# A nanobody against a PqqD family protein

The target is a PqqD family protein, or possibly one domain of it, from the Terrabacteria group.

Target sequence: MSAPFLAAELDGEVVLLDVAKARLIHLDSAARRVWEACEGRTTAEMTATLGGPEQHLAESLRSLADAGVLWEEDGRWRRASLRWVGPR

Starting nanobody, numbered sequentially along the chain: QVQLVESGGGSVQAGGSLRLSCAASGSISSFNSVGWFRQAPGKEREGVAALLTKSGLTYYADSVKGRFTVSLDNAKNTVYLQMNSLKPEDTALYYCAANNRRFVISLQADDYDYWGQGTQVTVSA

The predicted pose of the binder on its target:
């Protein structure tokens, strides 16, 4: 069972702390929109929702997956478990 | 190929200050983040401070928080580590490191792909 990220909102952006490691992930507004929209969707469905070139979206999803905040399961994206801290 | 070069190390008395510089042969802002690491004799390399190049967001090890400040000067293509209130425990070889792991601010050495050769900091009691 993976440890949840601790999540906080800062000026409309999201900061995630990897509880198991000394690592923070900073989602600016654009990355936050991708991350918030991804749950349960394919990359194609996300392109339809968010607009823009699919290649740019795919690169963002891959980078977020490398950071460990989401992953692909059966062609659909899943977000990592979170525990929100502080005001949203 | 981008190279990182540290400078500004030296010897100071406890309580003193030093400013380290990390210069890149290419654009330092093209990296996602830049971090400072240190290694004392007989110890593991440890993360000291990190900075996201786009936003300026910073992350510090607890042992240096409030004493060290990492910053980026885009015009000079240089990242600095301002070290104040230095202690003998800060004695180490200090490294600049960079990565292209988008979104990630890390004090974990394994998250960094580009490394400088290091600059020595020695703090006398």
């Amino acid at each position: 069972m993976s440890a949840p990220f601790l999540a906080a909102e800062l000026d409309g952006e999201v900061v995630l702390l990897d509880v198991a490691k000394a690592r923070l992930i900073h989602l600016d507004s654009a990355a936050r929109r991708v991350w918030e929209a991804c749950e349960g969707r394919t990359t194609a469905e996300m392109t339809a929702t968010l607009g823009g070139p699919e290649q740019h979206l795919a690169e963002s999803l891959r980078s977020l997956a490398d950071a460990g905040v989401l992953w692909e399961e059966d062609g659909r994206w899943r977000r990592a478990s979170l525990r929100w801290v502080g005001p949203r | 190929q981008v190279q990182l070069v540290e400078s500004g190390g030296g010897s100071v008395q406890a309580g003193g200050s030093l400013r380290l510089s990390c210069a890149a042969s290419g654009s330092i802002s093209s990296f996602n983040s830049v971090g400072w690491f240190r290694q004392a004799p007989g110890k593991e390399r440890e993360g000291v401070a990190a900075l996201l190049t786009k936003s300026g967001l910073t992350y510090y090890a607890d042992s240096v928080k409030g004493r060290f400040t990492v910053s980026l000067d885009n015009a000079k293509n240089t990242v600095y580590l301002q070290m104040n209130s230095l202690k003998p425990e800060d004695t180490a070889l200090y490294y600049c490191a960079a990565n292209n792991r988008r979104f990630v601010i890390s004090l974990q050495a394994d998250d960094y792909d580009y490394w400088g050769q290091g600059t020595q900091v020695t703090v006398s009691a």

All structures here are computer models, and their effects on binding are predicted rather than measured.

## S55T/L57V/S106A

With S55T/L57V/S106A applied, binding is predicted to fall sharply relative to the starting design, which remains the reference. In CDR2, Leu57 rests against the target's His26 and Ser55 grazes it, while Ser106 in CDR3 brushes the target's Ala22 and Arg23. The variant cannot be placed reliably on the target. The shorter valine may fall short of His26, but the edits cannot be judged separately.

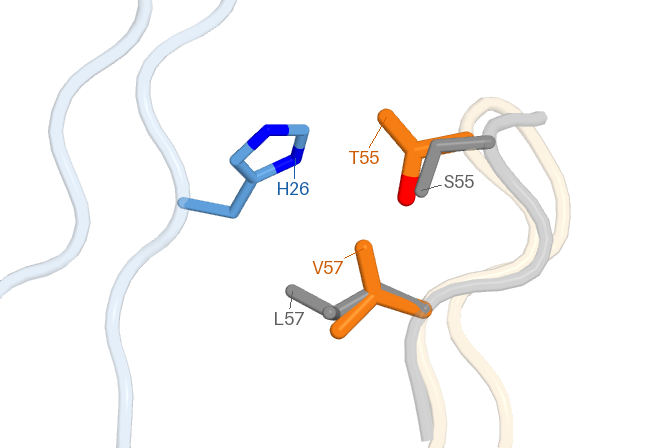
L57V and S55T near target His26, with the variant overlaid on the earlier pose; old side chains are gray, new ones orange and target residues blue. These views use one predicted model apiece and draw its polar contacts as dashes; a bond that most other predictions lack is treated as absent in the text.

## S106Q

With S106Q, the binder is expected to grip the target far less well, and no dependable binding mode emerges. The binder's Ser106 makes only light contact, but its neighbors Ile105 and Leu107 hydrogen-bond, backbone to backbone, with the target's Leu24 and Ala22. A long glutamine may disturb this strand-like pairing.

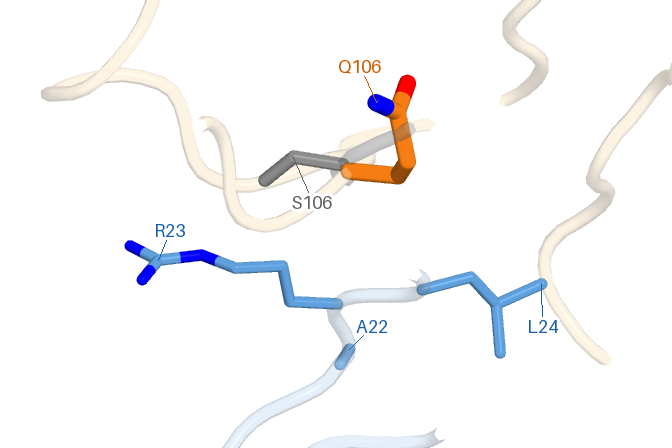
S106Q overlaid on the earlier pose, beside target Ala22, Arg23 and Leu24.

## L52I/R101F/D111Q

Variant L52I/R101F/D111Q has much lower predicted affinity than the reference. Beforehand, Leu52 in CDR2 contacts the target's His26, and in CDR3 both Arg101 and Asp111 lie near the target's Arg23, the former as a like charge and the latter in a salt bridge. The new pose is uncertain. Losing the bridge could outweigh any relief from repulsion, though the other edits may also do harm.

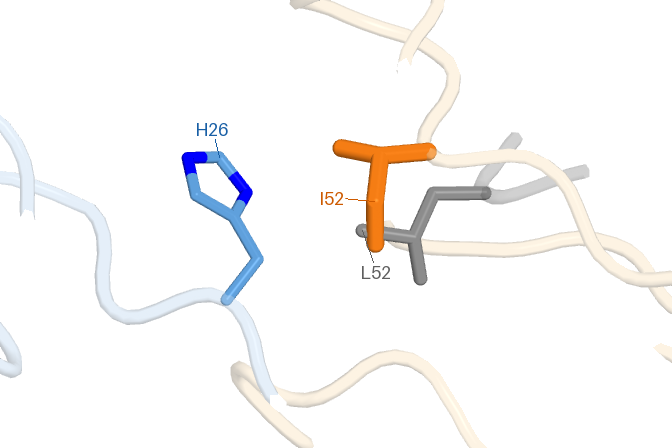
L52I beside target His26.

## F103L

Modelling F103L suggests poorer binding. The binder's Phe103 hydrogen-bonds through its backbone to the target's His26 and nestles against the helical residues Ala31, Ser63 and Leu64. Leucine keeps the hydrophobic character, yet gives no trustworthy pose. It probably fills this site less completely than the broad, flat ring.

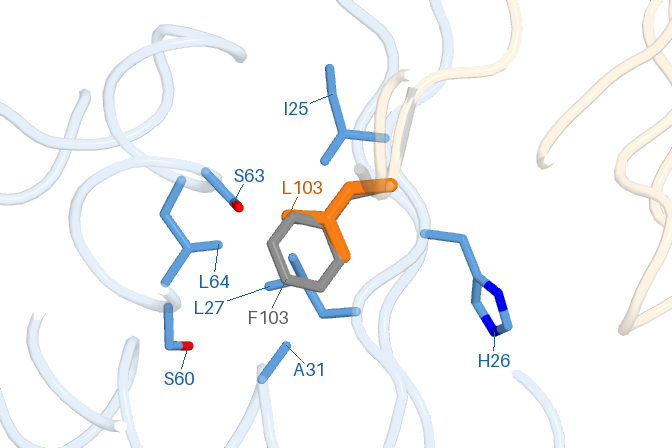
F103L among target Ile25, His26, Leu27, Ala31, Ser60, Ser63 and Leu64.

## Q108N

The predicted consequence of Q108N is a gain in binding. In CDR3, Gln108 only skims the target's Ala22, whereas Asn108 hydrogen-bonds to the backbone of the target's Lys21. Shortening the side chain by a methylene seems to position its amide better. Elsewhere, the binder's Arg101 gains a hydrogen bond to the backbone of target Asp66, and the binder's Ser106 settles against target Arg23. This variant becomes the reference.

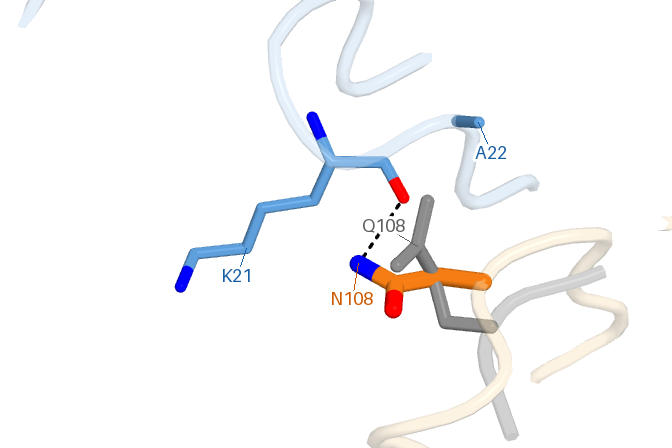
Q108N beside target Lys21 and Ala22.

## R101E/R102H

If the binder is given R101E/R102H, it will likely bind far more weakly. In the reference, Arg101 sits near the target's Arg23 but also bonds to the backbone of its Asp66, and Arg102 leans on the target's Ser63. The variant's placement is unresolved. Glutamate might seem to suit Arg23, yet it could repel Asp66, while histidine has less reach than arginine. Either edit may be responsible.

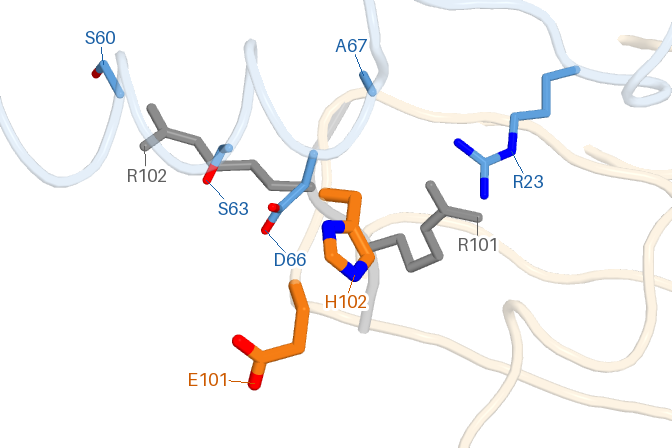
R101E and R102H with target Arg23, Ser60, Ser63, Asp66 and Ala67.

## L57Q/F103R

With L57Q/F103R applied, binding is presumably much reduced, and the model finds no convincing arrangement. The binder loses both the leucine lying against target His26 and the ring lying against target Ala31, Ser63 and Leu64. Polar replacements probably suit these contacts poorly, but this variant alone cannot apportion the loss.

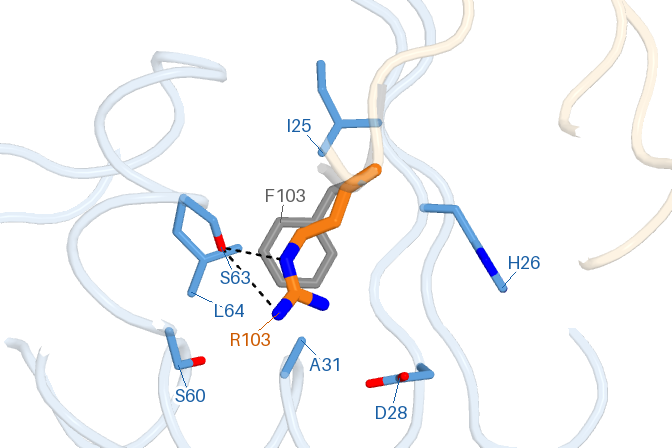
F103R among target Ile25, His26, Asp28, Ala31, Ser60, Ser63 and Leu64.

## F103V

With F103V, the binder's predicted grip is far weaker, and its position on the target becomes unclear. Valine is smaller than leucine and probably leaves more of the space by target Ala31 and Leu64 empty, consistent with its larger penalty.

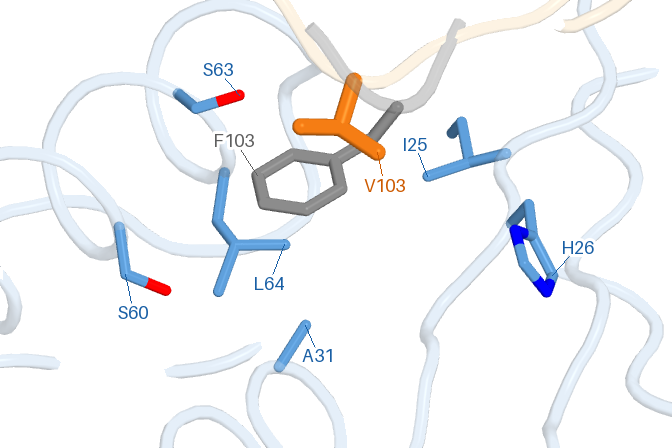
F103V among target Ile25, His26, Ala31, Ser60, Ser63 and Leu64.

## F103R

Variant F103R shows a steep drop in computed affinity and no reliable pose. This edit is thus enough to cause a large loss without L57Q. Arginine has bulk, but its charged tip is presumably costly to bury where the ring meets target Ala31 and Leu64.

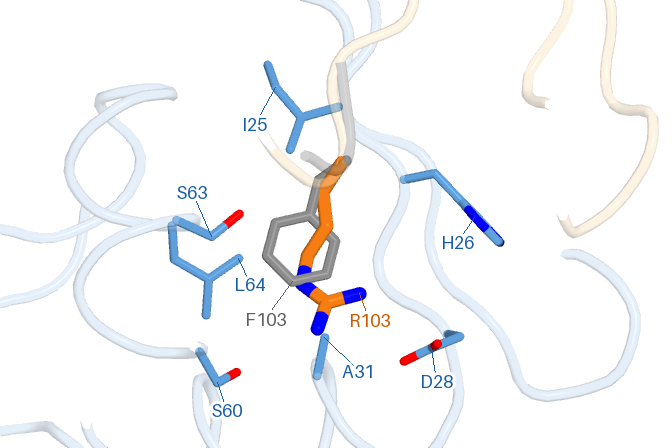
The single edit F103R with target Ile25, His26, Asp28, Ala31, Ser60, Ser63 and Leu64.

## L107F

Modelling L107F points to weaker binding. The binder's backbone hydrogen bond to target Ala22 survives, and its Phe103 gains a contact with target Leu27. However, Tyr59 in CDR2 loses touch with the target's Ala22 and Arg23. The larger ring may shift the fit at Tyr59's expense.

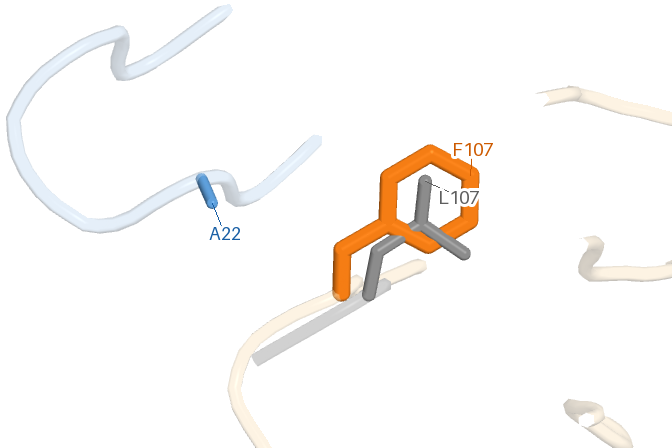
L107F beside target Ala22.

## Y59D

For Y59D, the prediction is a large loss of binding. The binder's Tyr59 lies across the target's strand residues Ala22, Arg23 and Leu24, whereas the aspartate variant has no well-defined pose. Despite the positive charge on Arg23, this patch appears to favor broad coverage over a short acidic side chain.

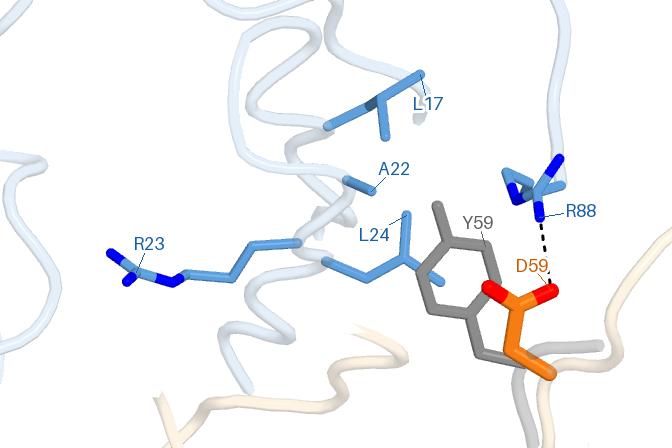
Y59D with target Leu17, Ala22, Arg23, Leu24 and Arg88.

## Y59E/F103M/D111S

Given Y59E/F103M/D111S, the binder will likely bind much less well. The edits remove the binder's rings at 59 and 103 along with its salt bridge to target Arg23, and no credible complex results. The loss agrees with earlier replacements of these rings, but says little about methionine or serine individually.

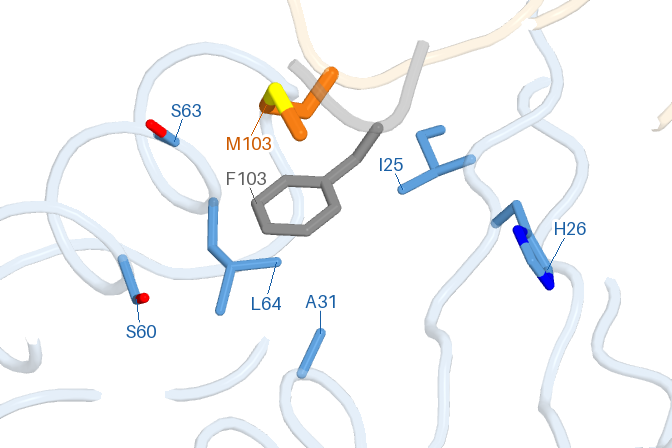
F103M overlaid on the earlier pose, among target Ile25, His26, Ala31, Ser60, Ser63 and Leu64.

## V104I/D113A

With V104I/D113A applied, modelled binding is enhanced. Like valine, the binder's Ile104 sits against target Arg23 and Ala67, and its extra carbon may fill the space more snugly. Position 113, also in CDR3, has no persistent target contact before or after. Neither edit is isolated, and both enter the reference.

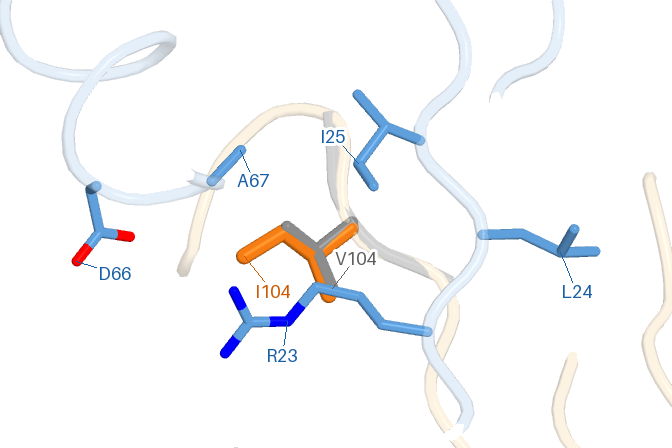
V104I among target Arg23, Leu24, Ile25, Asp66 and Ala67.

## Y59L/R102S/I105E

With Y59L/R102S/I105E, the binder is predicted to hold the target far more loosely, in no pose that can be trusted. Leucine offers less surface than Tyr59 to target residues 22 to 24, and serine may not reach target Ser63 as Arg102 does. Glutamate at 105 brings a charge to where the binder's backbone pairs with the hydrophobic target residue Leu24. Any of these could contribute.

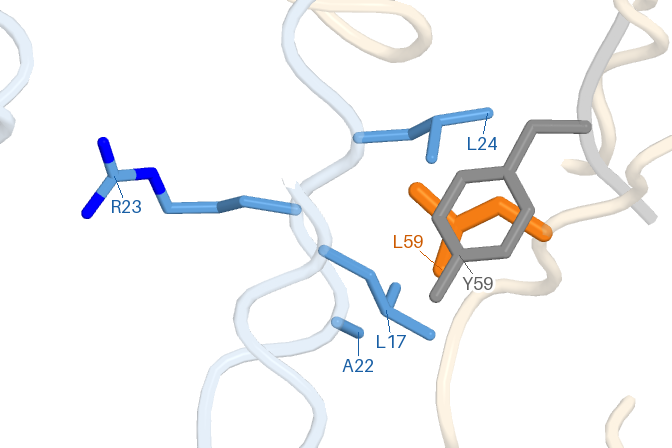
Y59L with target Leu17, Ala22, Arg23 and Leu24.

## N99H

Variant N99H has higher predicted affinity and becomes the reference. Neither asparagine nor histidine at this CDR3 position makes lasting contact with the target, but the binder's Ile105 gains a packing contact with target Leu24. The benefit may therefore be indirect, arising from the shape of the loop.

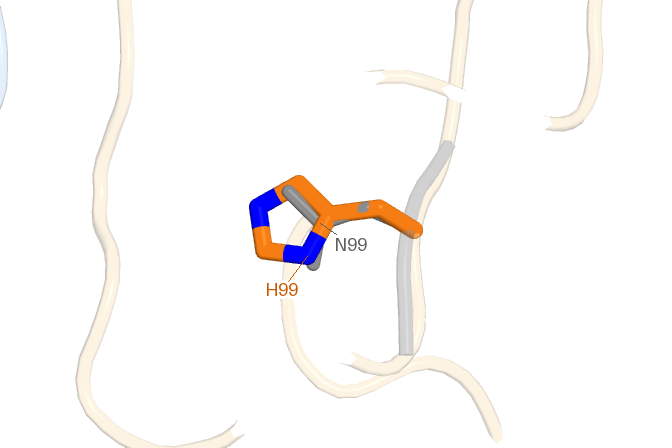
N99H, with no target residue close enough to be drawn.

## L52G/A109P/D110R

Modelling L52G/A109P/D110R suggests better binding. Glycine gives up the contact of the binder's Leu52 with target His26, and CDR3 positions 109 and 110 form no stable target contacts in either design. The contacts therefore do not explain the gain. Proline might stiffen the loop, but no edit can be credited alone. All are carried forward.

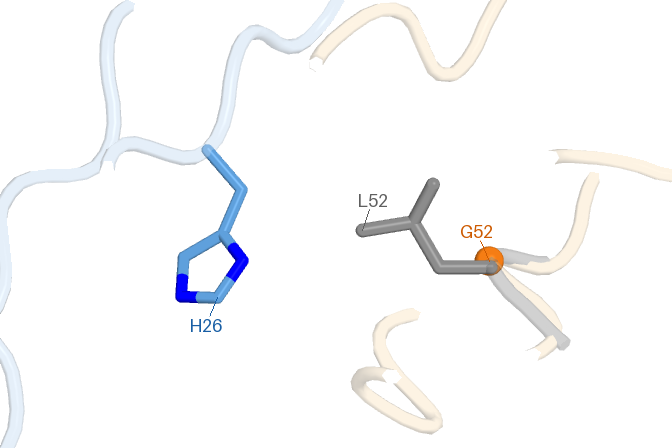
L52G beside target His26.

## S33A/G56L

For S33A/G56L, the calculation shows about the same binding. Neither position 33 in CDR1 nor 56 in CDR2 engages the target consistently, before or after, which fits the neutral result. The reference is retained.

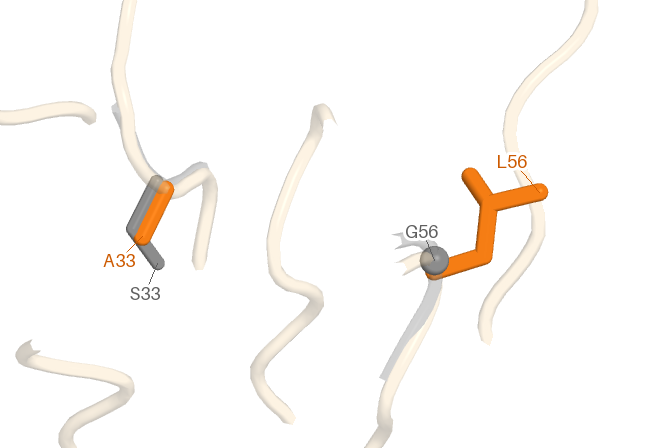
S33A and G56L, with no target residue close enough to be drawn.

## The resulting design

The best design carries L52G/N99H/V104I/Q108N/A109P/D110R/D113A. It is predicted to bind far better than the starting nanobody, and its interface is modelled with confidence.

Final sequence: QVQLVESGGGSVQAGGSLRLSCAASGSISSFNSVGWFRQAPGKEREGVAALGTKSGLTYYADSVKGRFTVSLDNAKNTVYLQMNSLKPEDTALYYCAAHNRRFIISLNPRDYAYWGQGTQVTVSA

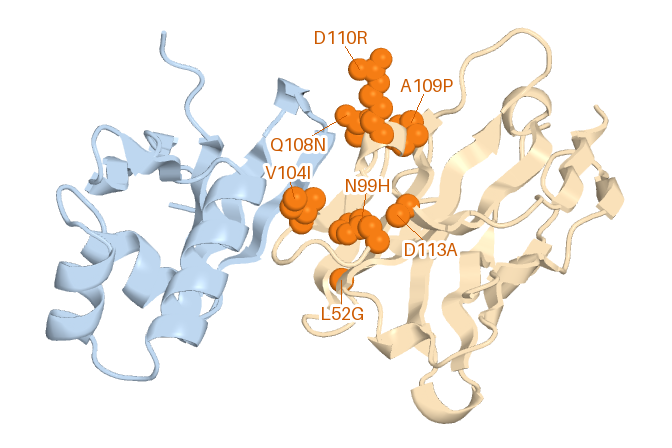
The final complex, with the target pale blue, the binder pale orange and side chains that differ from the start as orange spheres.

## What the target asks of a binder

The predictions favor a CDR3 that runs along a target strand, with the backbones of binder residues 103, 105 and 107 bonding to target His26, Leu24 and Ala22. They favor phenylalanine at 103, against the target's helices, and tyrosine at 59, covering target Leu17 and residues 22 to 24. The preferred design also has isoleucines at 104 and 105, a small serine at 106, leucine at 107, and a short amide at 108 to meet the backbone of target Lys21.

Around this core, the binder's Arg101 forms a salt bridge with target Asp66, Arg102 hydrogen-bonds to target Ser60, and Asp111 pairs with target Arg23, while Ser55 and Leu57 rest on target His26. These are sensible to keep, although they were only altered alongside other edits. The binder's Leu52 appears dispensable, at least in combination.

The predictions disfavor smaller or charged replacements for the rings at 59 and 103, and added bulk at 106 or 107. They reward modest adjustments that preserve the backbone pairing, and leave room for gains at CDR3 positions outside the interface.